Student: The target is an HTH luxR-type domain-containing protein from Actinomycetes, possibly just one domain of it: MQLAAAGHTVLPPGTAKGLLAGVARSALPDGLTARDVEVLTCLGEGLSNAQIGARLHLTEQTVKGYVSRVLTKLGCTNRTQAGLLAQRYGLGSD

The starting binder is a nanobody: QVQLVESGGGLVQPGGSLRLSCAASGFTISNHNMAWFRQAPGKEREGVSWLVSRIDLATYVDSVKDRFTISRHNANNTVYLQMNMLKPEDTAIYYCAATSSRRFYSSASGYDYWGQGTQVTVSS

Predicted complex (target, then binder):
Amino acid sequence: MQLAAAGHTVLPPGTAKGLLAGVARSALPDGLTARDVEVLTCLGEGLSNAQIGARLHLTEQTVKGYVSRVLTKLGCTNRTQAGLLAQRYGLGSD
Amino acid sequence: QVQLVESGGGLVQPGGSLRLSCAASGFTISNHNMAWFRQAPGKEREGVSWLVSRIDLATYVDSVKDRFTISRHNANNTVYLQMNMLKPEDTAIYYCAATSSRRFYSSASGYDYWGQGTQVTVSS
């Protein structure tokens, strides 16, 4: 209920109607940090852990940890699933 | 011409609330990643909240999680930051930022358009 401010919620009357009709369009899970979203975006671009590390100025080992956490939060079993999810939401590069 | 104009800043006591507005012109906010950054005196500009507008994905820096809420209103092309339970540590100039890149960035260098900022001061 924290996000249900009148007029500014993700559930205005028209949106609520659309949500009922198209529940399968659920948003990404709550609890993704900004770093998680950055890593997920990179997975959607098909980057390796080394490439993600170079992009985000992180060690490859740190990236491995973030990738694992992102997979867990998304309920994905592998990075390909997470990458496809990122592409579905348009998080990849232009 | 792209323009971002922040408003809603001011002086408030600890524990108080403010709502910042960022009115955008020259682009449609639903097509852009939007963010709020802040800069306290003598500190580097830091990210506060981010919105991937196409899918309403919101995220926050840990220090404001559960106190701040980013939102948008597409009809008036405006992004908001509702700030509750304000602390002296939240005192800063708050900037609205936008990028047309679909790539999500948490850092300021990932954002192309910036407002001039609105001052938020939390003091007893």
């Amino acid at each position: 209920m924290q996000l249900a401010a009148a007029g500014h919620t993700v559930l205005p009357p028209g949106t609520a109607k659309g949500l009922l009709a198209g529940v399968a369009r659920s948003a990404l899970p709550d609890g993704l940090t900004a770093r998680d979203v950055e890593v997920l975006t990179c997975l959607g671009e098909g980057l390796s852990n080394a490439q993600i590390g170079a992009r985000l100025h992180l060690t490859e080992q740190t990236v491995k940890g973030y990738v694992s956490r992102v997979l867990t939060k998304l309920g994905c079993t592998n990075r390909t699933q997470a990458g496809l999810l990122a592409q579905r939401y348009g998080l990849g590069s232009d | 011409q792209v323009q971002l104009v922040e408003s809603g800043g001011g002086l408030v006591q600890p524990g108080g609330s403010l709502r910042l507005s960022c009115a955008a012109s020259g682009f449609t906010i639903s097509n852009h990643n939007m963010a709020w950054f802040r800069q306290a005196p003598g500190k580097e500009r830091e990210g506060v909240s981010w919105l991937v507008s196409r899918i309403d994905l919101a995220t926050y820096v840990d220090s404001v999680k559960d106190r701040f809420t980013i939102s948008r209103h597409n009809a008036n092309n405006t992004v908001y930051l509702q700030m509750n339970m304000l602390k002296p540590e939240d005192t800063a100039i708050y900037y609205c930022a936008a990028t047309s890149s679909r790539r999500f960035y948490s850092s300021a260098s990932g954002y192309d358009y910036w407002g001039q900022g609105t001052q938020v001061t939390v003091s007893s």

Where does it sit?

Tutor: On a site combining the target's helical residues, including A34, V37, E38, E45 and Y89, with its loop residues L28, L32, T33 and G90 through D94. The binder's CDR2 loop covers mostly hydrophobic surface, while CDR3 reaches the acidic residues. Numbering is sequential along each chain and follows no antibody scheme. All structures and effects on binding here come from computational prediction, not laboratory measurement.

Student: What's L57I+T59Q in the binder likely to do to binding?

Tutor: Likely diminish it. Both positions are in CDR2. Binder L57 rests against target L28 and V37, while binder T59 hydrogen-bonds to the backbone of target L32 and A34. The mutant has no reliable pose. A longer glutamine may spoil those bonds, and isoleucine, which branches closer to the backbone than leucine, may fit the hydrophobic patch less well. Either substitution could be responsible.

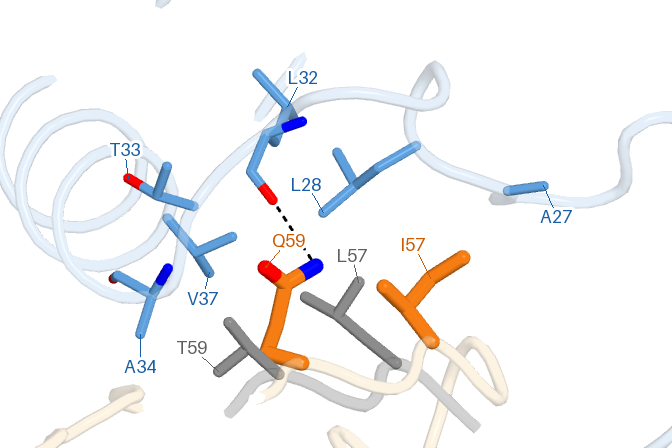
L57I+T59Q near target L28, L32, A34 and V37, with old side chains gray, new ones orange and target residues blue. Each close-up shows one of several predicted models, with close polar atoms joined by dashes; the text follows the consensus of the predictions, so the two can differ.

Student: Is I55G+S100R likely to gain or lose affinity?

Tutor: Likely neither, so the starting design remains the running best. In CDR2, glycine gives up binder I55's packing against target Y89. In CDR3, S100 only grazes target D94, and arginine finds no lasting partner despite its opposite charge. Neither original contact seems essential.

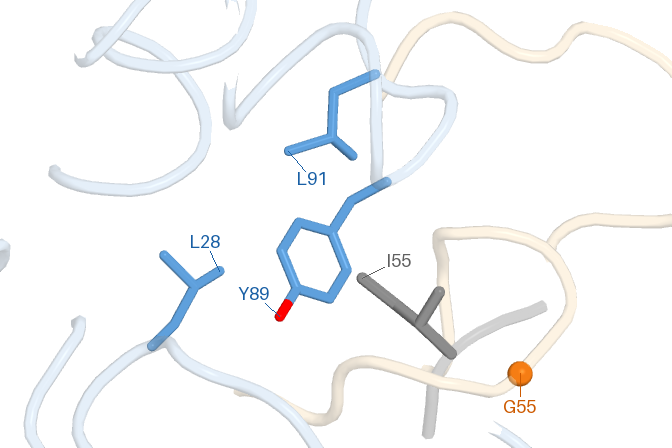
I55G beside target L28, Y89 and L91.

Student: How does S106G look for binding?

Tutor: Unremarkable, with predicted binding about the same, and it isn't kept. Binder S106, in CDR3, hydrogen-bonds to target E38 through both backbone and side chain. Glycine retains the backbone bond, and binder T59 picks up contact with target V37. The hydroxyl appears dispensable here.

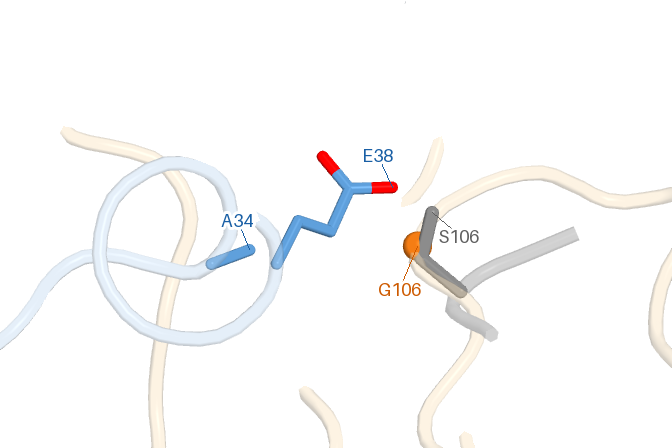
S106G with target A34 and E38.

Student: Would you estimate that W50Y improves, impairs or maintains binding?

Tutor: Likely maintains it. At this CDR2 position, either aromatic ring lies against target A34. Binder Y60 gains a backbone hydrogen bond with that alanine, and binder T59 trades packing on target T33 for V37. These rearrangements bring no clear advantage, so tryptophan stays.

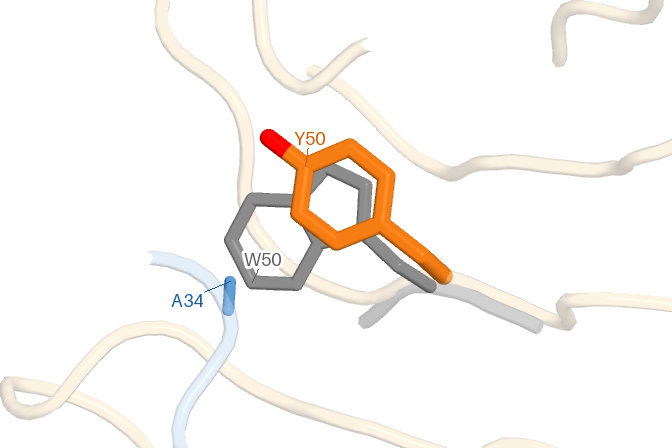
W50Y next to target A34.

Student: What's S101H+R103L, in CDR3, likely to do?

Tutor: Likely diminish binding. Binder S101 only brushes target D94, but binder R103 forms a salt bridge with target E45, despite lying near the like charge of target R55. Leucine would relieve that repulsion but cannot make the bridge. Losing it is a plausible cause, though the mutant can't be placed confidently and histidine may contribute.

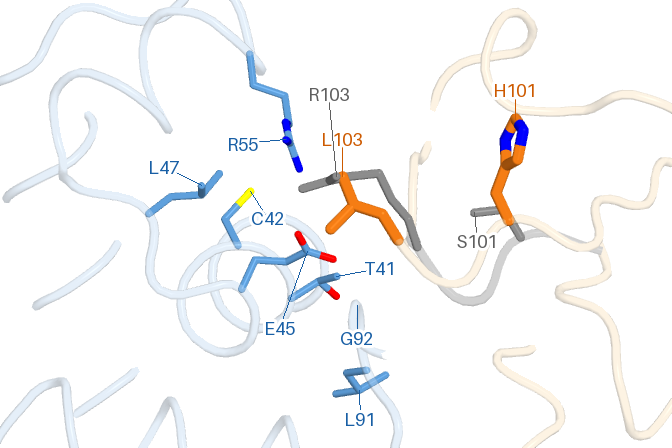
S101H+R103L near target T41, E45, R55 and G92.

Student: Assess whether S106R gains or loses affinity.

Tutor: It's likely to lose affinity. Arginine might seem a natural partner for target E38, yet serine's hydrogen-bonded arrangement gives way to an uncertain pose. Since glycine is tolerated, I suspect arginine is too bulky for a place where the binder's backbone comes right up to the target.

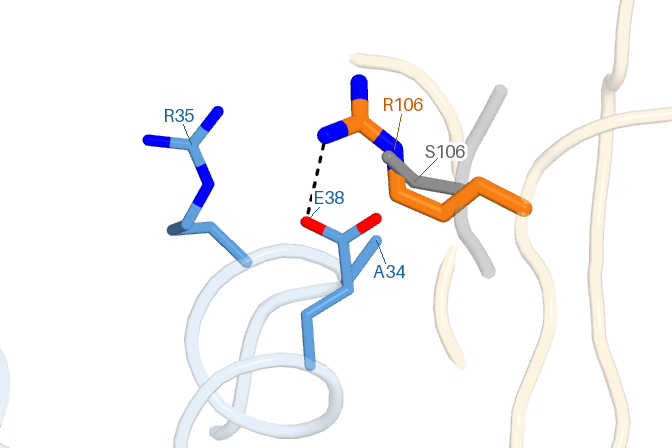
S106R beside target A34, R35 and E38.

Student: How does L57T+R102I look?

Tutor: Poor; predicted binding deteriorates, with no dependable pose. Threonine offers less hydrophobic surface than leucine to target L28 and V37. Binder R102, in CDR3, bonds to target D94 through its own backbone, which a branched isoleucine might reposition. The two effects can't be separated.

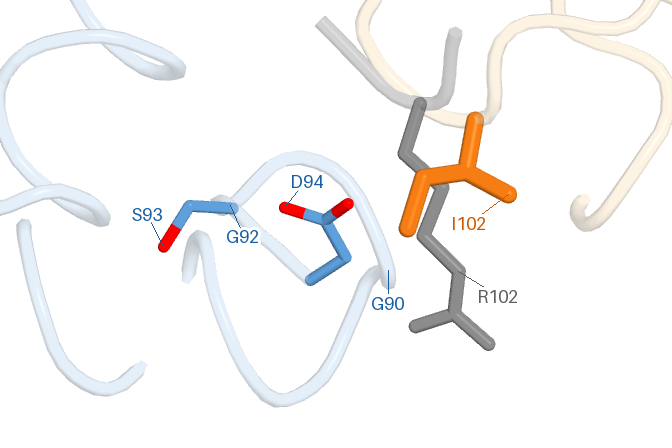
R102I with target G90, G92, S93 and D94.

Student: What's your estimate for A58T+Y105K?

Tutor: It likely improves binding, and becomes the running best. The contacts don't explain why: binder position 58 in CDR2 has no steady partner before or after, and the CDR3 lysine, like the tyrosine it replaces, only skims target E38. Positive charge near an acidic surface might help, but neither substitution can take the credit alone.

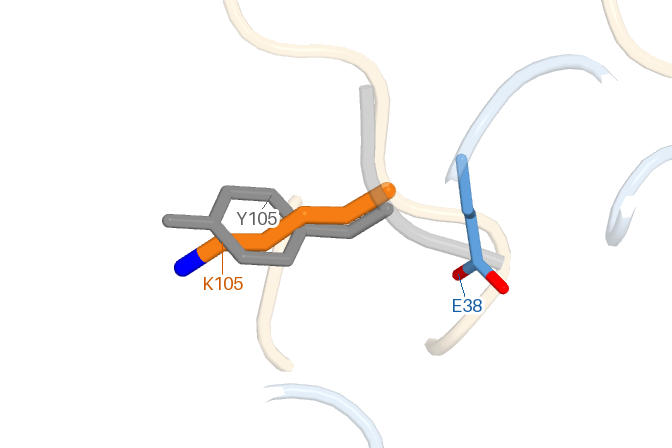
Y105K near target E38.

Student: On that background, what's R102Y likely to do to binding?

Tutor: Likely diminish it. The binder's backbone hydrogen bond to target D94 survives, so that contact doesn't account for the loss. Arginine's charge or flexibility may suit the target's acidic end better than a rigid, neutral ring.

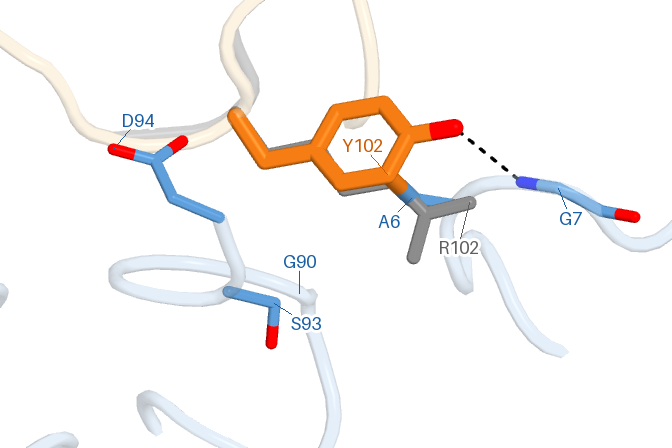
R102Y near target A6, G7, G90, S93 and D94, with the old binder laid onto the new pose.

Student: Is S106D likely to gain or lose affinity?

Tutor: Likely to lose it. Where serine hydrogen-bonds to target E38, aspartate would bring one negative charge up to another, and no convincing pose emerges. Repulsion is plausible, but since arginine also fares badly, this position may simply prefer something small and uncharged.

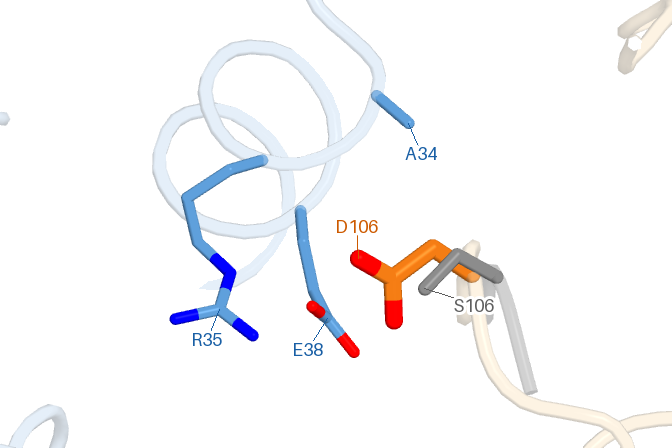
S106D alongside target A34, R35 and E38.

Student: How does T59W+R102H look for binding?

Tutor: Very poor; predicted binding deteriorates sharply and the pose is unresolved. Tryptophan replaces a small hydroxyl-bearing residue nestled against target T33 and A34, probably crowding the backbone there. Histidine largely removes the positive charge from the residue bonded to target D94. Both may hurt.

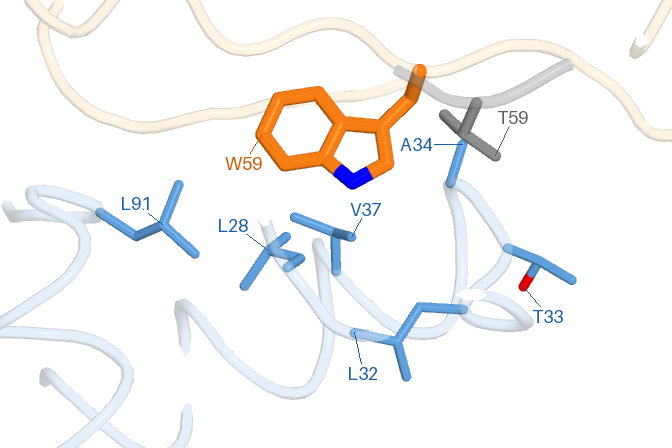
T59W among target L32, T33, A34 and V37.

Student: Estimate whether R102P+F104W improves, impairs or maintains binding.

Tutor: Likely impairs it severely. Binder F104, in CDR3, fits against target A34, V37 and E38, where a larger ring may lack room. Proline restricts the backbone and removes its amide hydrogen at the position that bonds to target D94. Without a trustworthy pose, both explanations remain inferences.

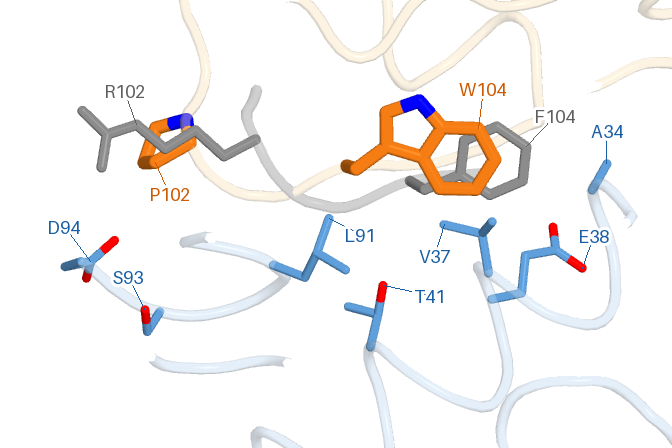
R102P+F104W near target A34, V37, E38 and D94.

Student: What's I55V+L57Y likely to do to binding?

Tutor: Likely enhance it, making this the running best. In the previous running best, binder I55 touches target Y89 and L91; valine keeps only Y89. Tyrosine preserves leucine's packing with target L28 and V37, adds L32, and hydrogen-bonds to the target backbone at P29, G31 and L32. Those bonds look attractive, but this pair alone can't show which substitution helps.

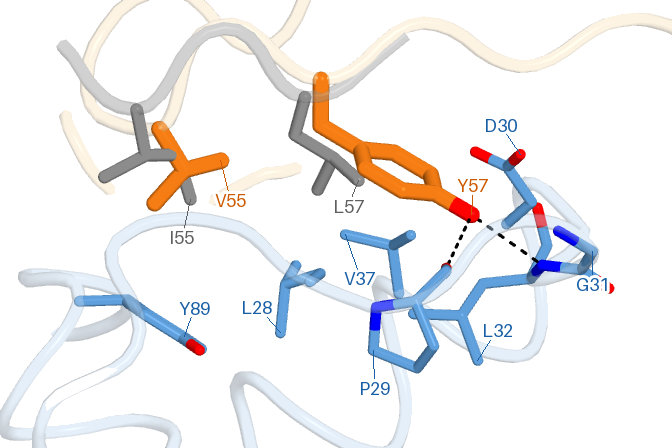
I55V+L57Y with target L28, P29, G31, L32, V37 and Y89.

Student: Assess whether R54G+T59K is likely to gain or lose affinity.

Tutor: It's likely to lose a great deal, and no credible pose is found. Binder R54, in CDR2, makes only glancing contact with target G90, but glycine removes its charge and may loosen the loop. Lysine is probably too long to reproduce threonine's bonds to the backbone of target L32 and A34. Every mutant so far that enlarges binder position 59 fares worse, though always with a second substitution that could share the blame.

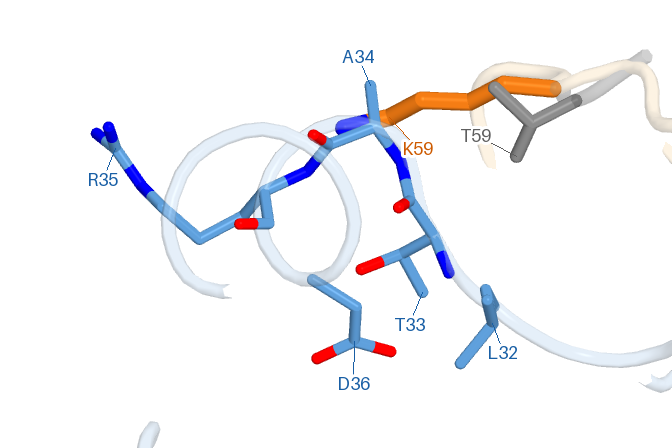
T59K near target L32, T33, A34, R35 and D36, with the mutant laid onto the earlier design's pose.

Student: How does Y57L, restoring leucine, look for binding?

Tutor: Promising: predicted binding improves, and this becomes the running best. Tyrosine's hydrogen bonds disappear, yet leucine still contacts target L28, L32 and V37. Binder V52 gains packing with target L91, and binder R102 exchanges packing on target D94 for a backbone bond with G92. Hydrophobic fit may matter more here than extra polar bonds, which must repay the cost of displacing water. This design differs from the A58T+Y105K mutant only by I55V, so valine accounts for the predicted gain between them.

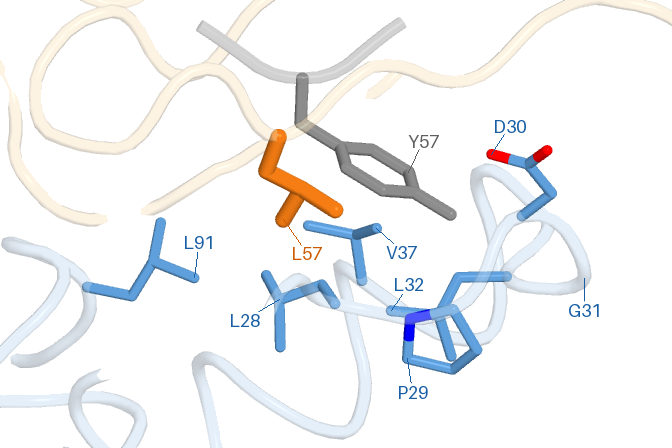
Y57L with target L28, P29, G31, L32, V37 and L91.

Student: On this background, would W50Y improve, impair or maintain binding?

Tutor: Likely impair it severely. Tryptophan lies against target A34, as it does in the starting design, but this time the tyrosine mutant has no settled pose. That contact doesn't explain why the same substitution is harmless in one design and costly in another. Perhaps the intervening changes seat the loops so that they depend more on the larger ring. Tolerance on one background needn't carry over to the next.

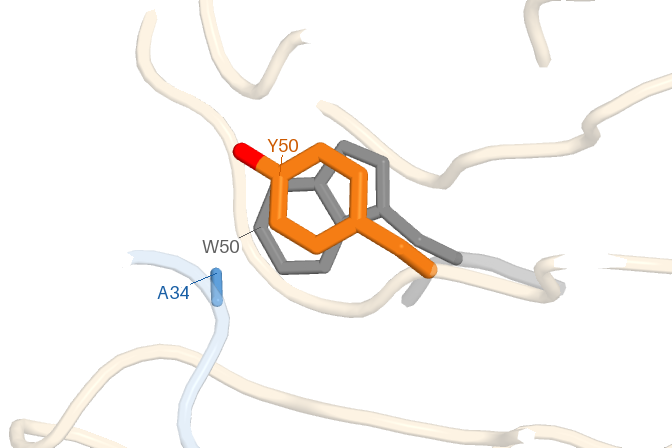
W50Y beside target A34.

Student: What's R102K+S106A likely to do to binding?

Tutor: Likely diminish it greatly, conservative as both substitutions seem. In the running best, binder R102 lies along target G90, L91 and S93, with backbone bonds to G92 and D94. Lysine keeps the bond to D94 and packs against it, but loses the rest, suggesting that positive charge alone can't stand in for arginine's broad, flat tip. Alanine keeps the backbone bond to target E38 and replaces serine's side-chain bond with packing. The earlier tolerance of glycine there makes lysine my main suspect, but the pair doesn't isolate it.

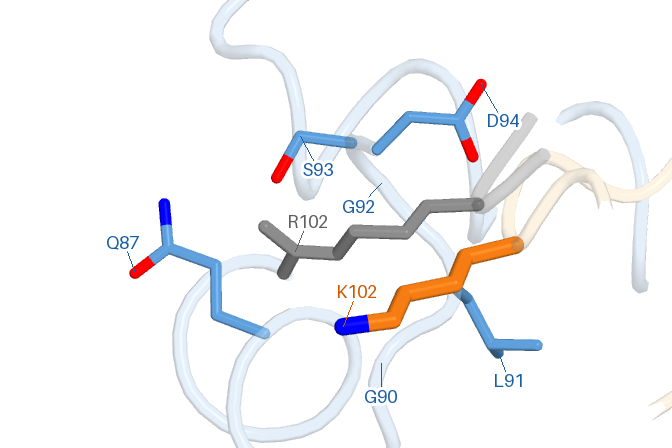
R102K near target Q87 and G90 through D94.

Student: Is R54E+K105S likely to gain or lose affinity?

Tutor: Likely to lose it, by a wide margin. Binder R54 now rests against target Y89, whereas glutamate only brushes target R25, Y89 and G90. Binder V52 also loses its packing with target L91. Serine, like lysine, hardly reaches target E38. Together the substitutions remove two positive charges and add a negative one, which may suit this acidic site poorly, though the lost packing could matter as much.

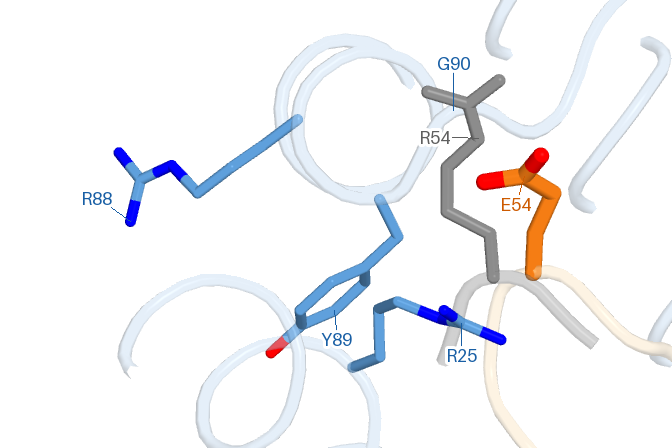
R54E with target R25, R88, Y89 and G90.

Student: How does N33S look for binding?

Tutor: Poor; predicted binding deteriorates. Binder N33, in CDR1, has only a faint contact with target L91, and the shorter serine has no consistent contact at all. So small a difference hardly explains the result. Asparagine may help support the neighboring binder loops, but that is conjecture.

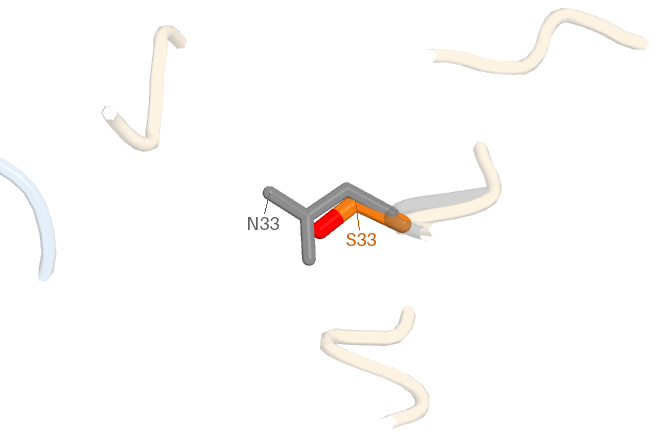
N33S, with the old binder laid onto the new pose and no target residue close enough to be drawn.

Student: Which design is best overall?

Tutor: The one left by Y57L, which differs from the start by I55V+A58T+Y105K. It is predicted to bind far better than the starting design, with moderate confidence in the modelled interface. Its sequence is: QVQLVESGGGLVQPGGSLRLSCAASGFTISNHNMAWFRQAPGKEREGVSWLVSRVDLTTYVDSVKDRFTISRHNANNTVYLQMNMLKPEDTAIYYCAATSSRRFKSSASGYDYWGQGTQVTVSS

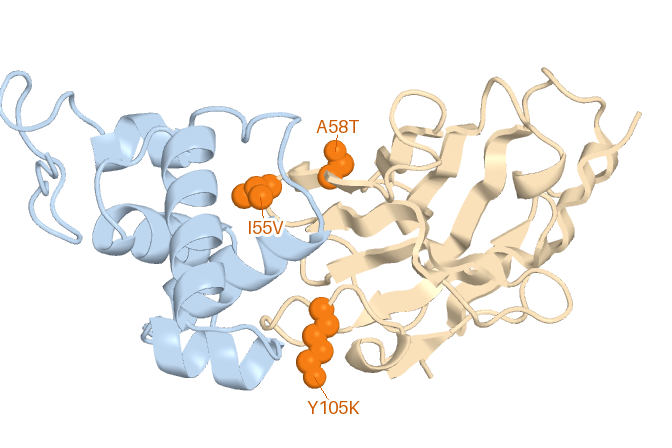
The final complex, with the target pale blue, the binder pale orange and the side chains that differ from the start as orange spheres.

Student: So what does this target want from a binder?

Tutor: In CDR2, the predictions favor well-fitted hydrophobic side chains: binder W50 against target A34, binder V52 against target L91, binder V55 against target L28 and Y89, and binder L57 against target L28, L32 and V37. Beside them they favor a small threonine at binder position 59, bonding to the target backbone.

In CDR3, they favor arginine at binder position 102 along the target's terminal loop, another at 103 to pair with target E45, phenylalanine at 104 against the target helix, and a small, uncharged residue at 106 whose backbone can reach target E38. Binder T58 and K105 are worth keeping together, although their contacts don't show why.

The predictions argue against bulk at binder positions 59 and 104, charge of either sign at 106, replacing binder R102 or N33, and making the binding face more negative. Several of those lessons rest on paired substitutions, so they are tentative. Overall, the predictions favor keeping the main anchors and refining the fit around them, judging each substitution on the design it actually joins.